Mutational analysis of a nanobody designed against RelE

The target is the addiction module toxin RelE: MIYELAFDHRALKEWQKLGHTVREQFKKKLSERLINPRVPAAKLHGHTDRYKIKLRASGYRLVYQVIDEKVVLLVISVGKREGSDVYHMADTR

The starting nanobody, numbered sequentially along its chain, is: QLQLVESGGGLVQAGGSMRLSCAASRNTAGIPVGWHRQAPGKQRELVAKIRREITDYADSVKGRFTISRDNTKNTVYLQMNSLKVEDTAVYYCAAMVEVIDLSYWGQGTQVTVSS

Predicted structure:
């Protein structure tokens, strides 16, 4: 089963602000996660079924949630890791 | 890994019919799947799209082509009737994640319509 991709409306704005290179790197990672969304090493604690994608060279992070009953991967936030901003933004959403 | 394999193409006379198949290695019921075509010297164009139960068609093929899905076989079909010489093209199947401009493509199958 391949998951449908959806965005929190704030995360979509963050996605649209990404540079081309960062966006292409996330697209490659998302293409893999849409097939296998539950990656144990990427799981975030404190939230039900939330996971991260890291781009180590650029310092960008993407947080998503797996919604099995809808077969949806929901992007919660996208941003740089500076001061854990991306994770803080995800926590409020 | 999502793999898409097209089949069913070949040579057909104008006015004839042909059915293309797109076999997927995984269930794609939750995402849009489309048939695209590229004629020599032309840009690739969307011909038909199915998302869940909703279908959409290019004006040039409405009433002649039908897209359908068999989720038990992970297969999307394109039934092509009343074929015209201008329908000659390589036909590609794609699963599309439009919000991020991501597509998974098959290798294509040639359809040649002779007069």
């Amino acid at each position: 089963m391949i998951y449908e991709l959806a965005f929190d409306h704030r995360a979509l704005k963050e996605w649209q602000k990404l540079g081309h290179t960062v966006r292409e790197q996330f697209k490659k990672k998302l293409s893999e996660r849409l097939i296998n969304p539950r990656v144990p090493a990427a799981k975030l604690h404190g939230h039900t079924d939330r996971y991260k994608i890291k781009l180590r060279a650029s310092g960008y992070r993407l947080v998503y949630q797996v919604i099995d009953e809808k077969v949806v991967l929901l992007v919660i936030s996208v941003g740089k890791r500076e001061g854990s901003d991306v994770y803080h933004m995800a926590d409020t959403r | 890994q999502l793999q898409l394999v097209e089949s069913g193409g070949g040579l057909v006379q104008a006015g004839g019919s042909m059915r293309l198949s797109c076999a997927a290695s995984r269930n794609t019921a939750g995402i849009p799947v489309g048939w695209h075509r590229q004629a020599p010297g032309k840009q690739r164009e969307l011909v038909a799209k199915i998302r869940r139960e909703i279908t959409d068609y290019a004006d040039s093929v409405k009433g002649r082509f039908t897209i359908s899905r068999d989720n038990t076989k992970n297969t999307v079909y394109l039934q092509m009737n009343s074929l015209k010489v201008e329908d000659t093209a390589v036909y590609y199947c794609a699963a599309m994640v439009e919000v991020i401009d991501l597509s998974y493509w098959g290798q294509g199958t040639q359809v040649t319509v002779s007069s």

Every structure and binding outcome described here is computed, and none is measured.

The first mutant, I31V+R51Y+V99F, has reduced predicted binding relative to the starting design, which remains the current lead. Binder Tyr51 keeps a hydrogen bond to target Glu4 but cannot reproduce the arginine's salt bridge, and the bulky Phe99 reaches target Leu12 while giving up Leu5. Either loss could be responsible, whereas the shortened Val31 still rests against target Ile2.

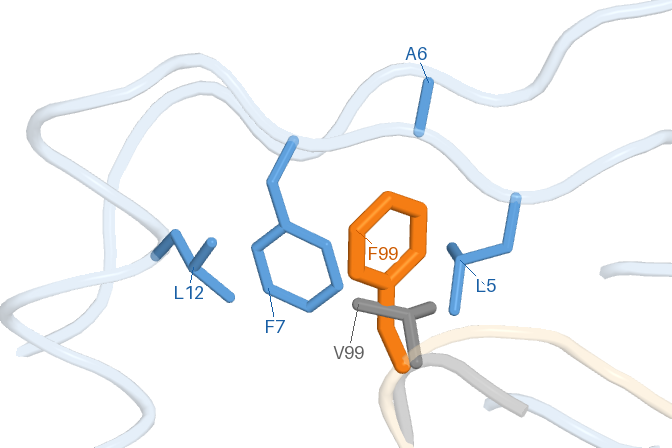
V99F, with the old side chain in gray, the new one in orange and target residues, including Leu5, Phe7 and Leu12, in blue. Only one of the repeated predictions is pictured each time, with dashes for its possible hydrogen bonds; a bond that most other predictions lack is treated as absent in the text.

V97I+Y104Q is predicted to destabilize the complex severely. In the current lead, Val97 lies against target Leu5 and Leu34, while Tyr104 contacts target Ile2 and Ser31 and hydrogen bonds to the latter's backbone. The mutant cannot be placed reliably on RelE, so its contacts are unknown, although removing the aromatic ring is the more drastic chemical change.

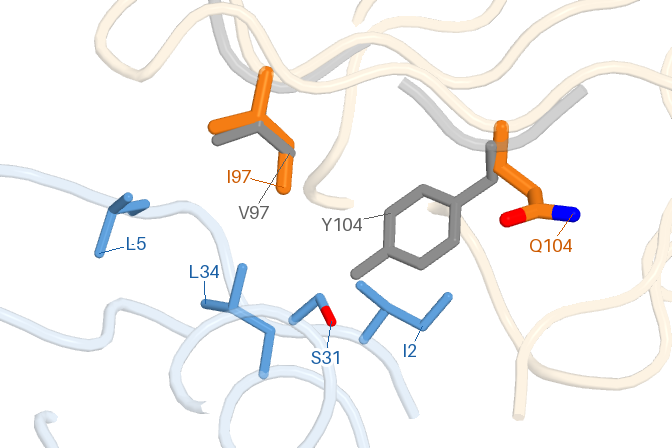
V97I+Y104Q, shown with target Ile2, Leu5, Ser31 and Leu34.

For G30A+V99I+D101G the predicted effect is positive, and this mutant becomes the current lead. The methyl group of binder Ala30 meets target Val71, and Ile99 extends to target Leu12 without surrendering Leu5 or Phe7. Binder Gly101 preserves the hydrogen bond to target Lys27, which comes from the binder's backbone and needs no aspartate. The added nonpolar contact plausibly explains the gain.

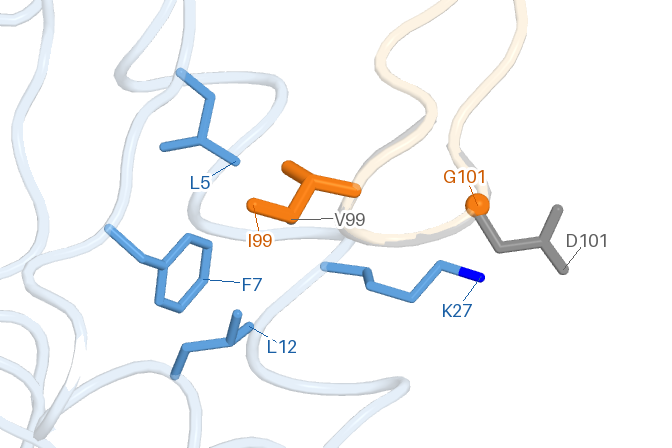
V99I+D101G beside target Leu5, Phe7, Leu12 and Lys27.

N27M+T28V+G101E leaves predicted binding essentially unchanged and is not kept. Binder Met27 retains the contact with target Met1 and the main-chain hydrogen bond with Ile2, which binder residue 28 still only grazes. Binder Glu101 likewise keeps the backbone bond to target Lys27. Reliance on main-chain atoms probably makes positions 27 and 101 permissive.

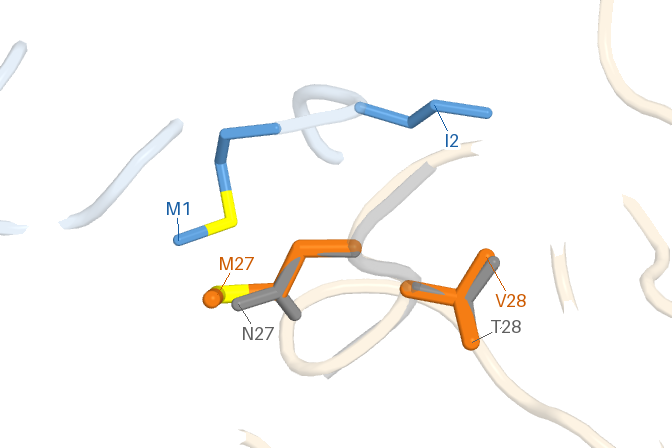
N27M+T28V beside target Met1 and Ile2.

V97I+S103H is predicted to stabilize the complex and is carried forward. Binder Ile97 presents an additional carbon to the same target residues, Leu5 and Leu34, while position 103 makes no lasting contact before or after. Binder Tyr104 re-engages target Ser31, although contacts with target Ile35 and Leu30 lapse elsewhere. Neither mutation can be credited alone, but the tolerance of Ile97 points to Y104Q as the source of the earlier loss.

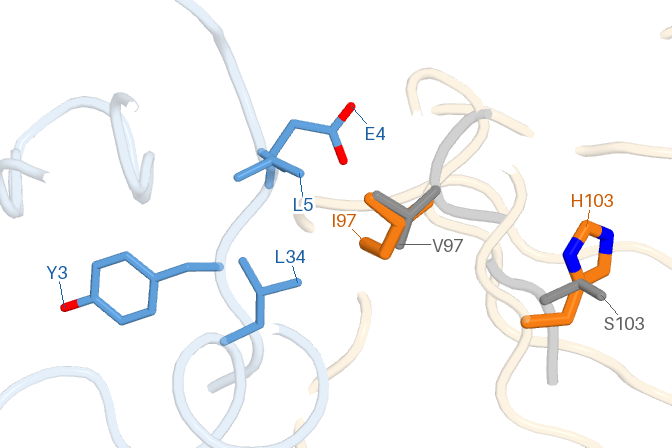
V97I+S103H with target Tyr3, Glu4, Leu5 and Leu34.

With P32V+I100L+Y104Q, predicted binding is reduced. Binder Leu100 exchanges target Phe7 for Leu30, and Gln104 keeps none of the tyrosine's interactions with target Ser31 and Ile35. Binder position 32 loses only a marginal contact with target Glu4. The result fits a need for the ring at 104, though the altered branching at 100 may contribute.

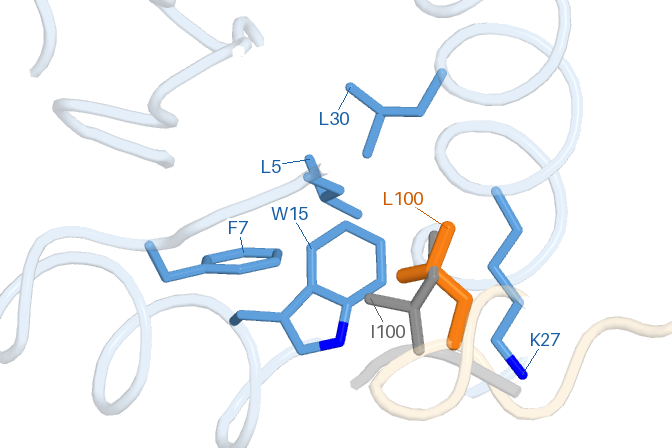
I100L among target Leu5, Phe7, Trp15, Lys27 and Leu30.

The predicted effect of R51H+R52S+Y104F is neutral, and the current lead stands. In that lead, Arg51 and Arg52 only skim target Glu4 and Lys70, respectively, so there appears to be little to lose by replacing them. Binder Phe104 stays against target Ser31 without the hydrogen bond or the Ile35 contact, suggesting that the ring matters more than its hydroxyl.

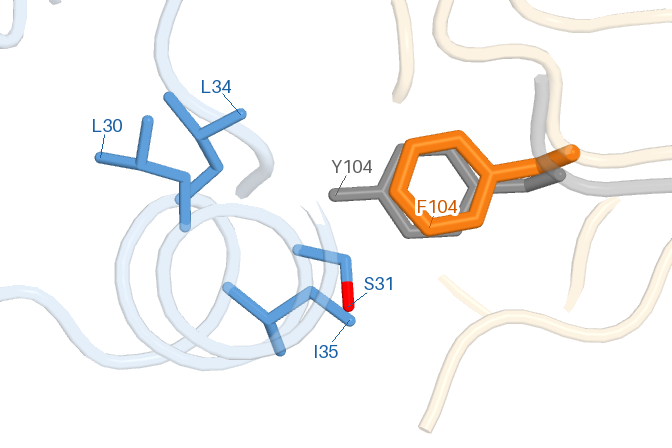
Y104F beside target Leu30, Ser31, Leu34 and Ile35.

A30N+I31N produces no appreciable change in predicted binding and is set aside. Binder Asn30 only brushes target Val71, where alanine sits firmly. Binder Asn31 replaces packing against target Ile2 and Glu4 with hydrogen bonds to the backbone of Ile2 and Tyr3. This stretch of target main chain seems accessible enough for an amide to compensate for lost nonpolar contact.

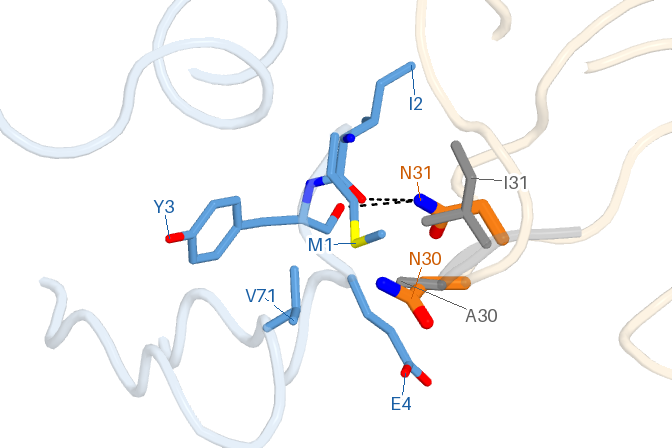
A30N+I31N with target Met1, Ile2, Tyr3, Glu4 and Val71.

For I31L+I99N, predicted binding is about the same, and the current lead is retained. Binder Leu31 covers target Ile2 and Glu4 as isoleucine does. Binder Asn99 gives up packing against target Leu5 and Phe7 but hydrogen bonds to the Leu5 backbone, apparently another even trade between hydrophobic and polar interactions.

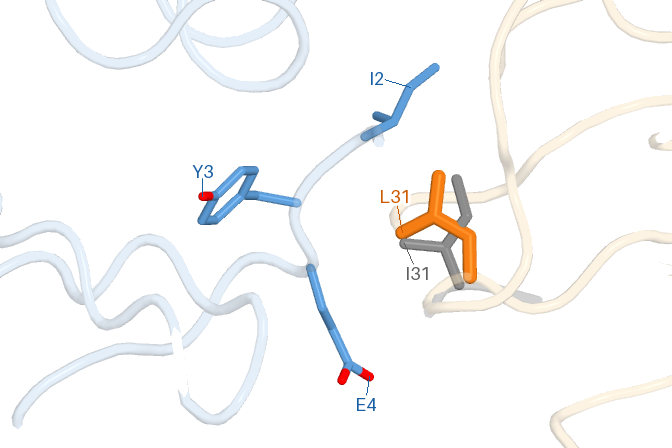
I31L beside target Ile2, Tyr3 and Glu4.

A30G+I97V+G101D, which restores three starting residues, has a neutral predicted effect and is not adopted. Binder Gly30 loses target Val71, but Val97 still meets target Leu5 and Leu34, and the Asp101 backbone bonds to target Lys27. Only V99I+S103H now separates this mutant from the start, so that pair appears sufficient to preserve the gains made so far.

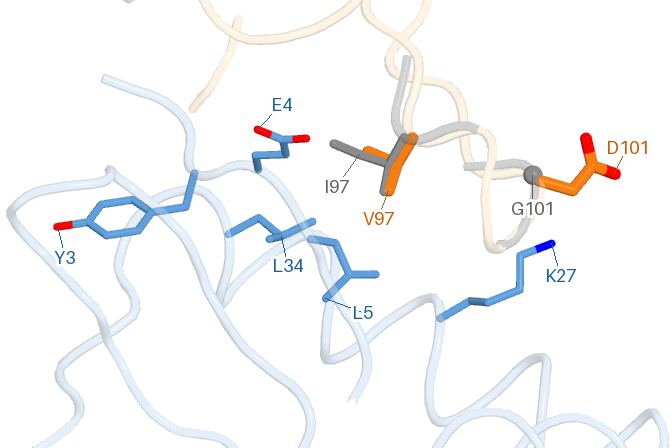
I97V+G101D with target residues including Leu5, Lys27 and Leu34.

I97L+I100D has a strongly negative predicted effect. In the current lead, Ile100 nestles among target Leu5, Phe7, Trp15 and Lys27. Aspartate forms a salt bridge with that lysine but abandons the hydrophobic residues, and the ion pair probably cannot repay their loss. Binder Leu97 also shifts from target Leu5 to Ser31, with which binder Tyr104 loses contact, so the damage may be shared.

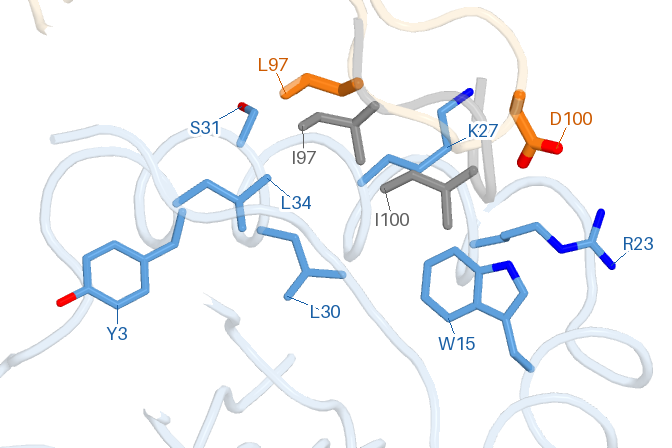
I97L+I100D with target residues including Trp15, Lys27, Ser31 and Leu34.

M96N+I99M is predicted to destabilize the complex. Binder Met99 holds target Phe7 but loses Leu5, as Phe99 does, and lacks the compensating backbone bond of Asn99. Binder Ile97 also parts from target Leu34, and hydrogen bonds to target Lys27 and Ser31 disappear. Binder position 96 has no stable contact in either form, so any influence it has is presumably indirect, through the shape of the CDR3 loop.

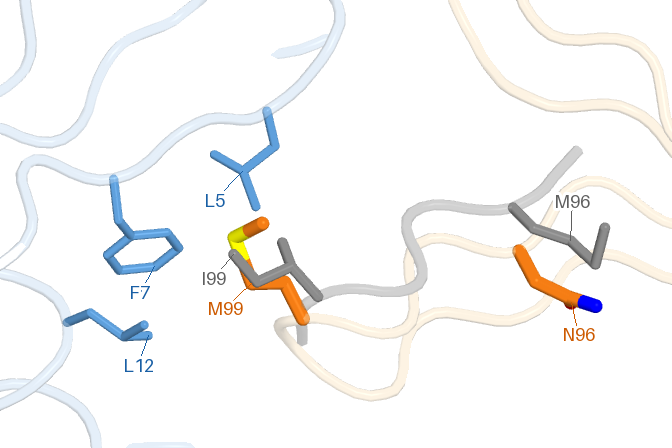
M96N+I99M with target Leu5, Phe7 and Leu12.

In A30V+R51K+I100E, predicted binding is greatly reduced. Binder Val30 adds contacts with target Tyr3 and Glu4, and Lys51 forms a salt bridge to the same glutamate. Binder Glu100, however, retains only target Trp15 and Lys27, losing Leu5 and Phe7. Placing a carboxylate at this nonpolar patch seems to outweigh the additions elsewhere.

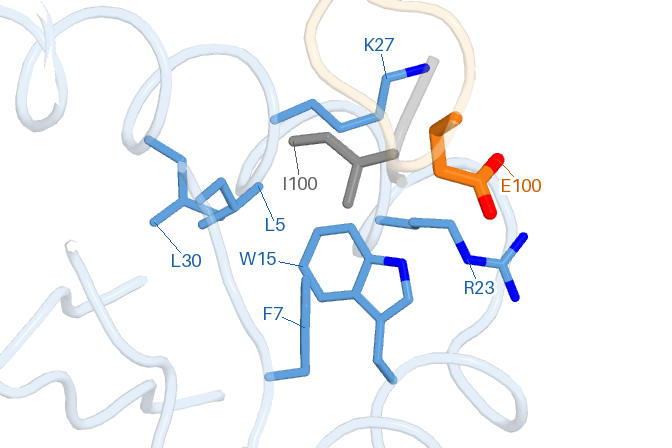
I100E among target residues including Leu5, Phe7, Trp15 and Lys27.

The predicted effect of A30Y+I100D is strongly negative. Binder Tyr30 keeps target Val71 and adds Met1, while Asp100 gains a hydrogen bond to target Trp15 and a salt bridge to Arg23. Target Leu5 and Phe7 again lose their contact with this position. Because an acid at 100 accompanies a large loss with each set of partner mutations, it is the likely cause, even when it finds polar partners.

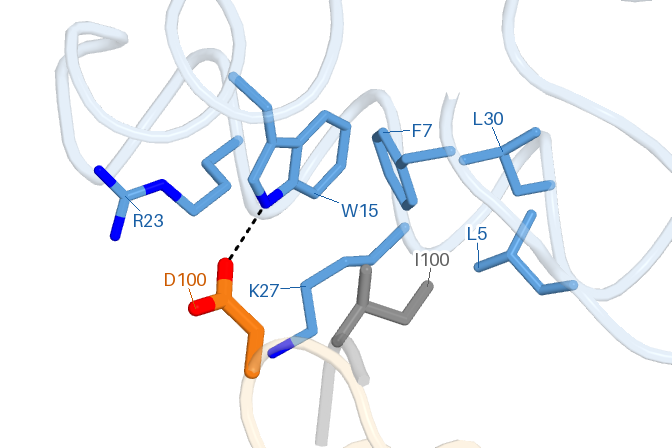
I100D among target residues including Leu5, Phe7, Trp15 and Arg23.

I31T+I100V+Y104H reduces predicted binding. Binder Val100 keeps the same target partners as isoleucine, albeit with less bulk. Binder Thr31 and His104 make only glancing contact with target Ile2 and Ser31, respectively, and binder Leu102 also leaves Ser31. The loss may be spread across these sites, with the smaller, more polar histidine ring apparently a poor substitute for tyrosine.

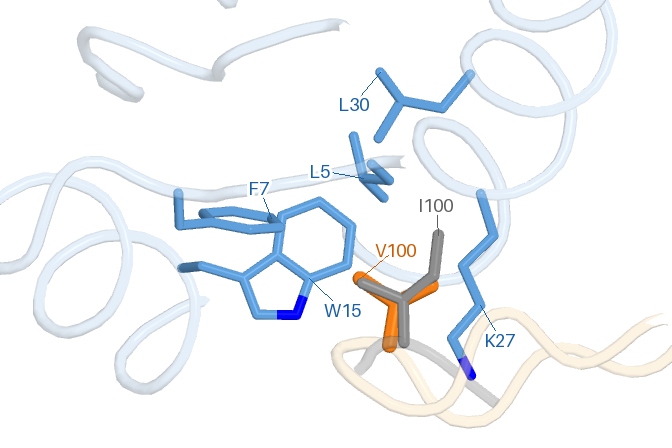
I100V among target Leu5, Phe7, Trp15, Lys27 and Leu30.

With I31V+P32A+R52L, predicted binding is improved, making this mutant the current lead. Binder Val31 maintains the contacts with target Ile2 and Glu4, whereas Ala32 and Leu52 have no persistent partner, replacing residues that were already peripheral. Target Ile2 now meets binder Thr28 and Tyr104 in place of Leu2 and Arg26. Removing the proline may let CDR1 settle differently, but the contacts do not clearly explain the gain.

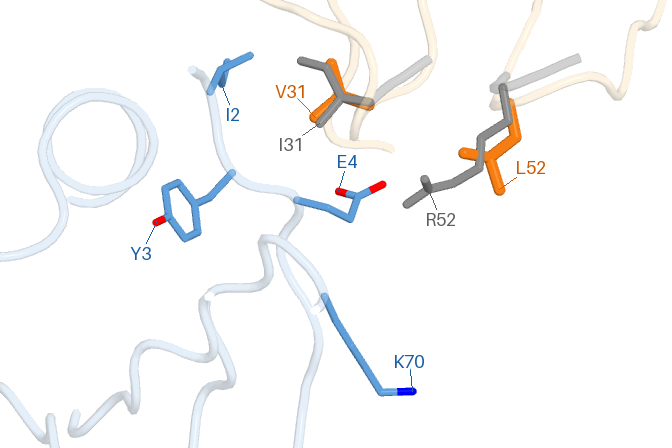
I31V+R52L with target Ile2, Tyr3, Glu4 and Lys70.

L102E+Y104Q is predicted to destabilize the complex sharply. In the current lead, Leu102 and Tyr104 both lie against target Ser31, and the tyrosine also reaches target Ile2 and Ile35. No dependable binding geometry emerges for the mutant. The outcome agrees with the other Gln104 mutants, although the new charge at 102 may add to the penalty.

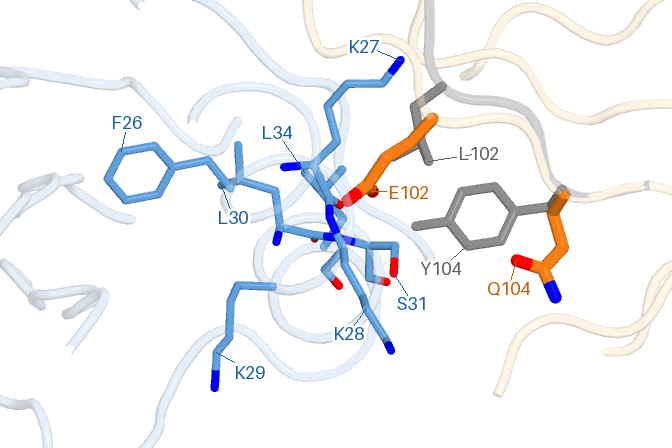
L102E+Y104Q laid onto the pose of the current lead, with target residues including Lys27, Ser31 and Leu34.

The best design overall carries G30A+I31V+P32A+R52L+V97I+V99I+D101G+S103H, and its predicted binding is greatly improved over the start, with a confidently modelled interface. Its sequence is: QLQLVESGGGLVQAGGSMRLSCAASRNTAAVAVGWHRQAPGKQRELVAKIRLEITDYADSVKGRFTISRDNTKNTVYLQMNSLKVEDTAVYYCAAMIEIIGLHYWGQGTQVTVSS

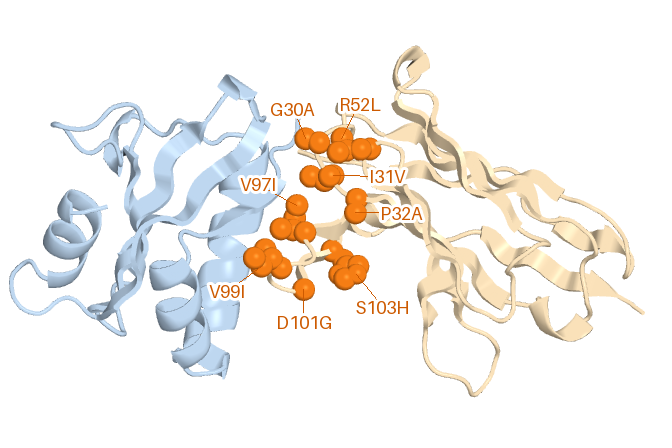
The whole final complex, with RelE in pale blue, the nanobody in pale orange and side chains that differ from the start as orange spheres.

Taken together, the predictions favor a binder that lays a hydrophobic CDR3 across the target's strand residues Leu5 and Phe7 and the neighboring helices. Binder position 100 appears the most demanding, with isoleucine spanning target Leu5, Phe7, Trp15 and Lys27; leucine and valine occur there only in mutants with reduced predicted binding, though never as the sole change. Isoleucine or valine suits position 97, against target Leu5 and Leu34. Position 99 does best when it stays engaged with target Leu5, through isoleucine packing or an asparagine hydrogen bond. Around target Ser31, the predictions favor keeping binder Leu102 and placing tyrosine or phenylalanine at 104.

The remaining contacts seem more forgiving. Binder positions 27 and 101 hydrogen bond through their backbones and accept varied side chains, while small nonpolar residues at 30 and 31 fit target Val71, Ile2 and Glu4, with an asparagine pair also tolerated. The salt bridge from binder Arg51 to target Glu4 is present in the final design but appears dispensable in an earlier lead. The predictions argue against an acid at 100, glutamine at 104 and, less firmly, histidine at 104 or longer side chains at 99 that lose hold of target Leu5.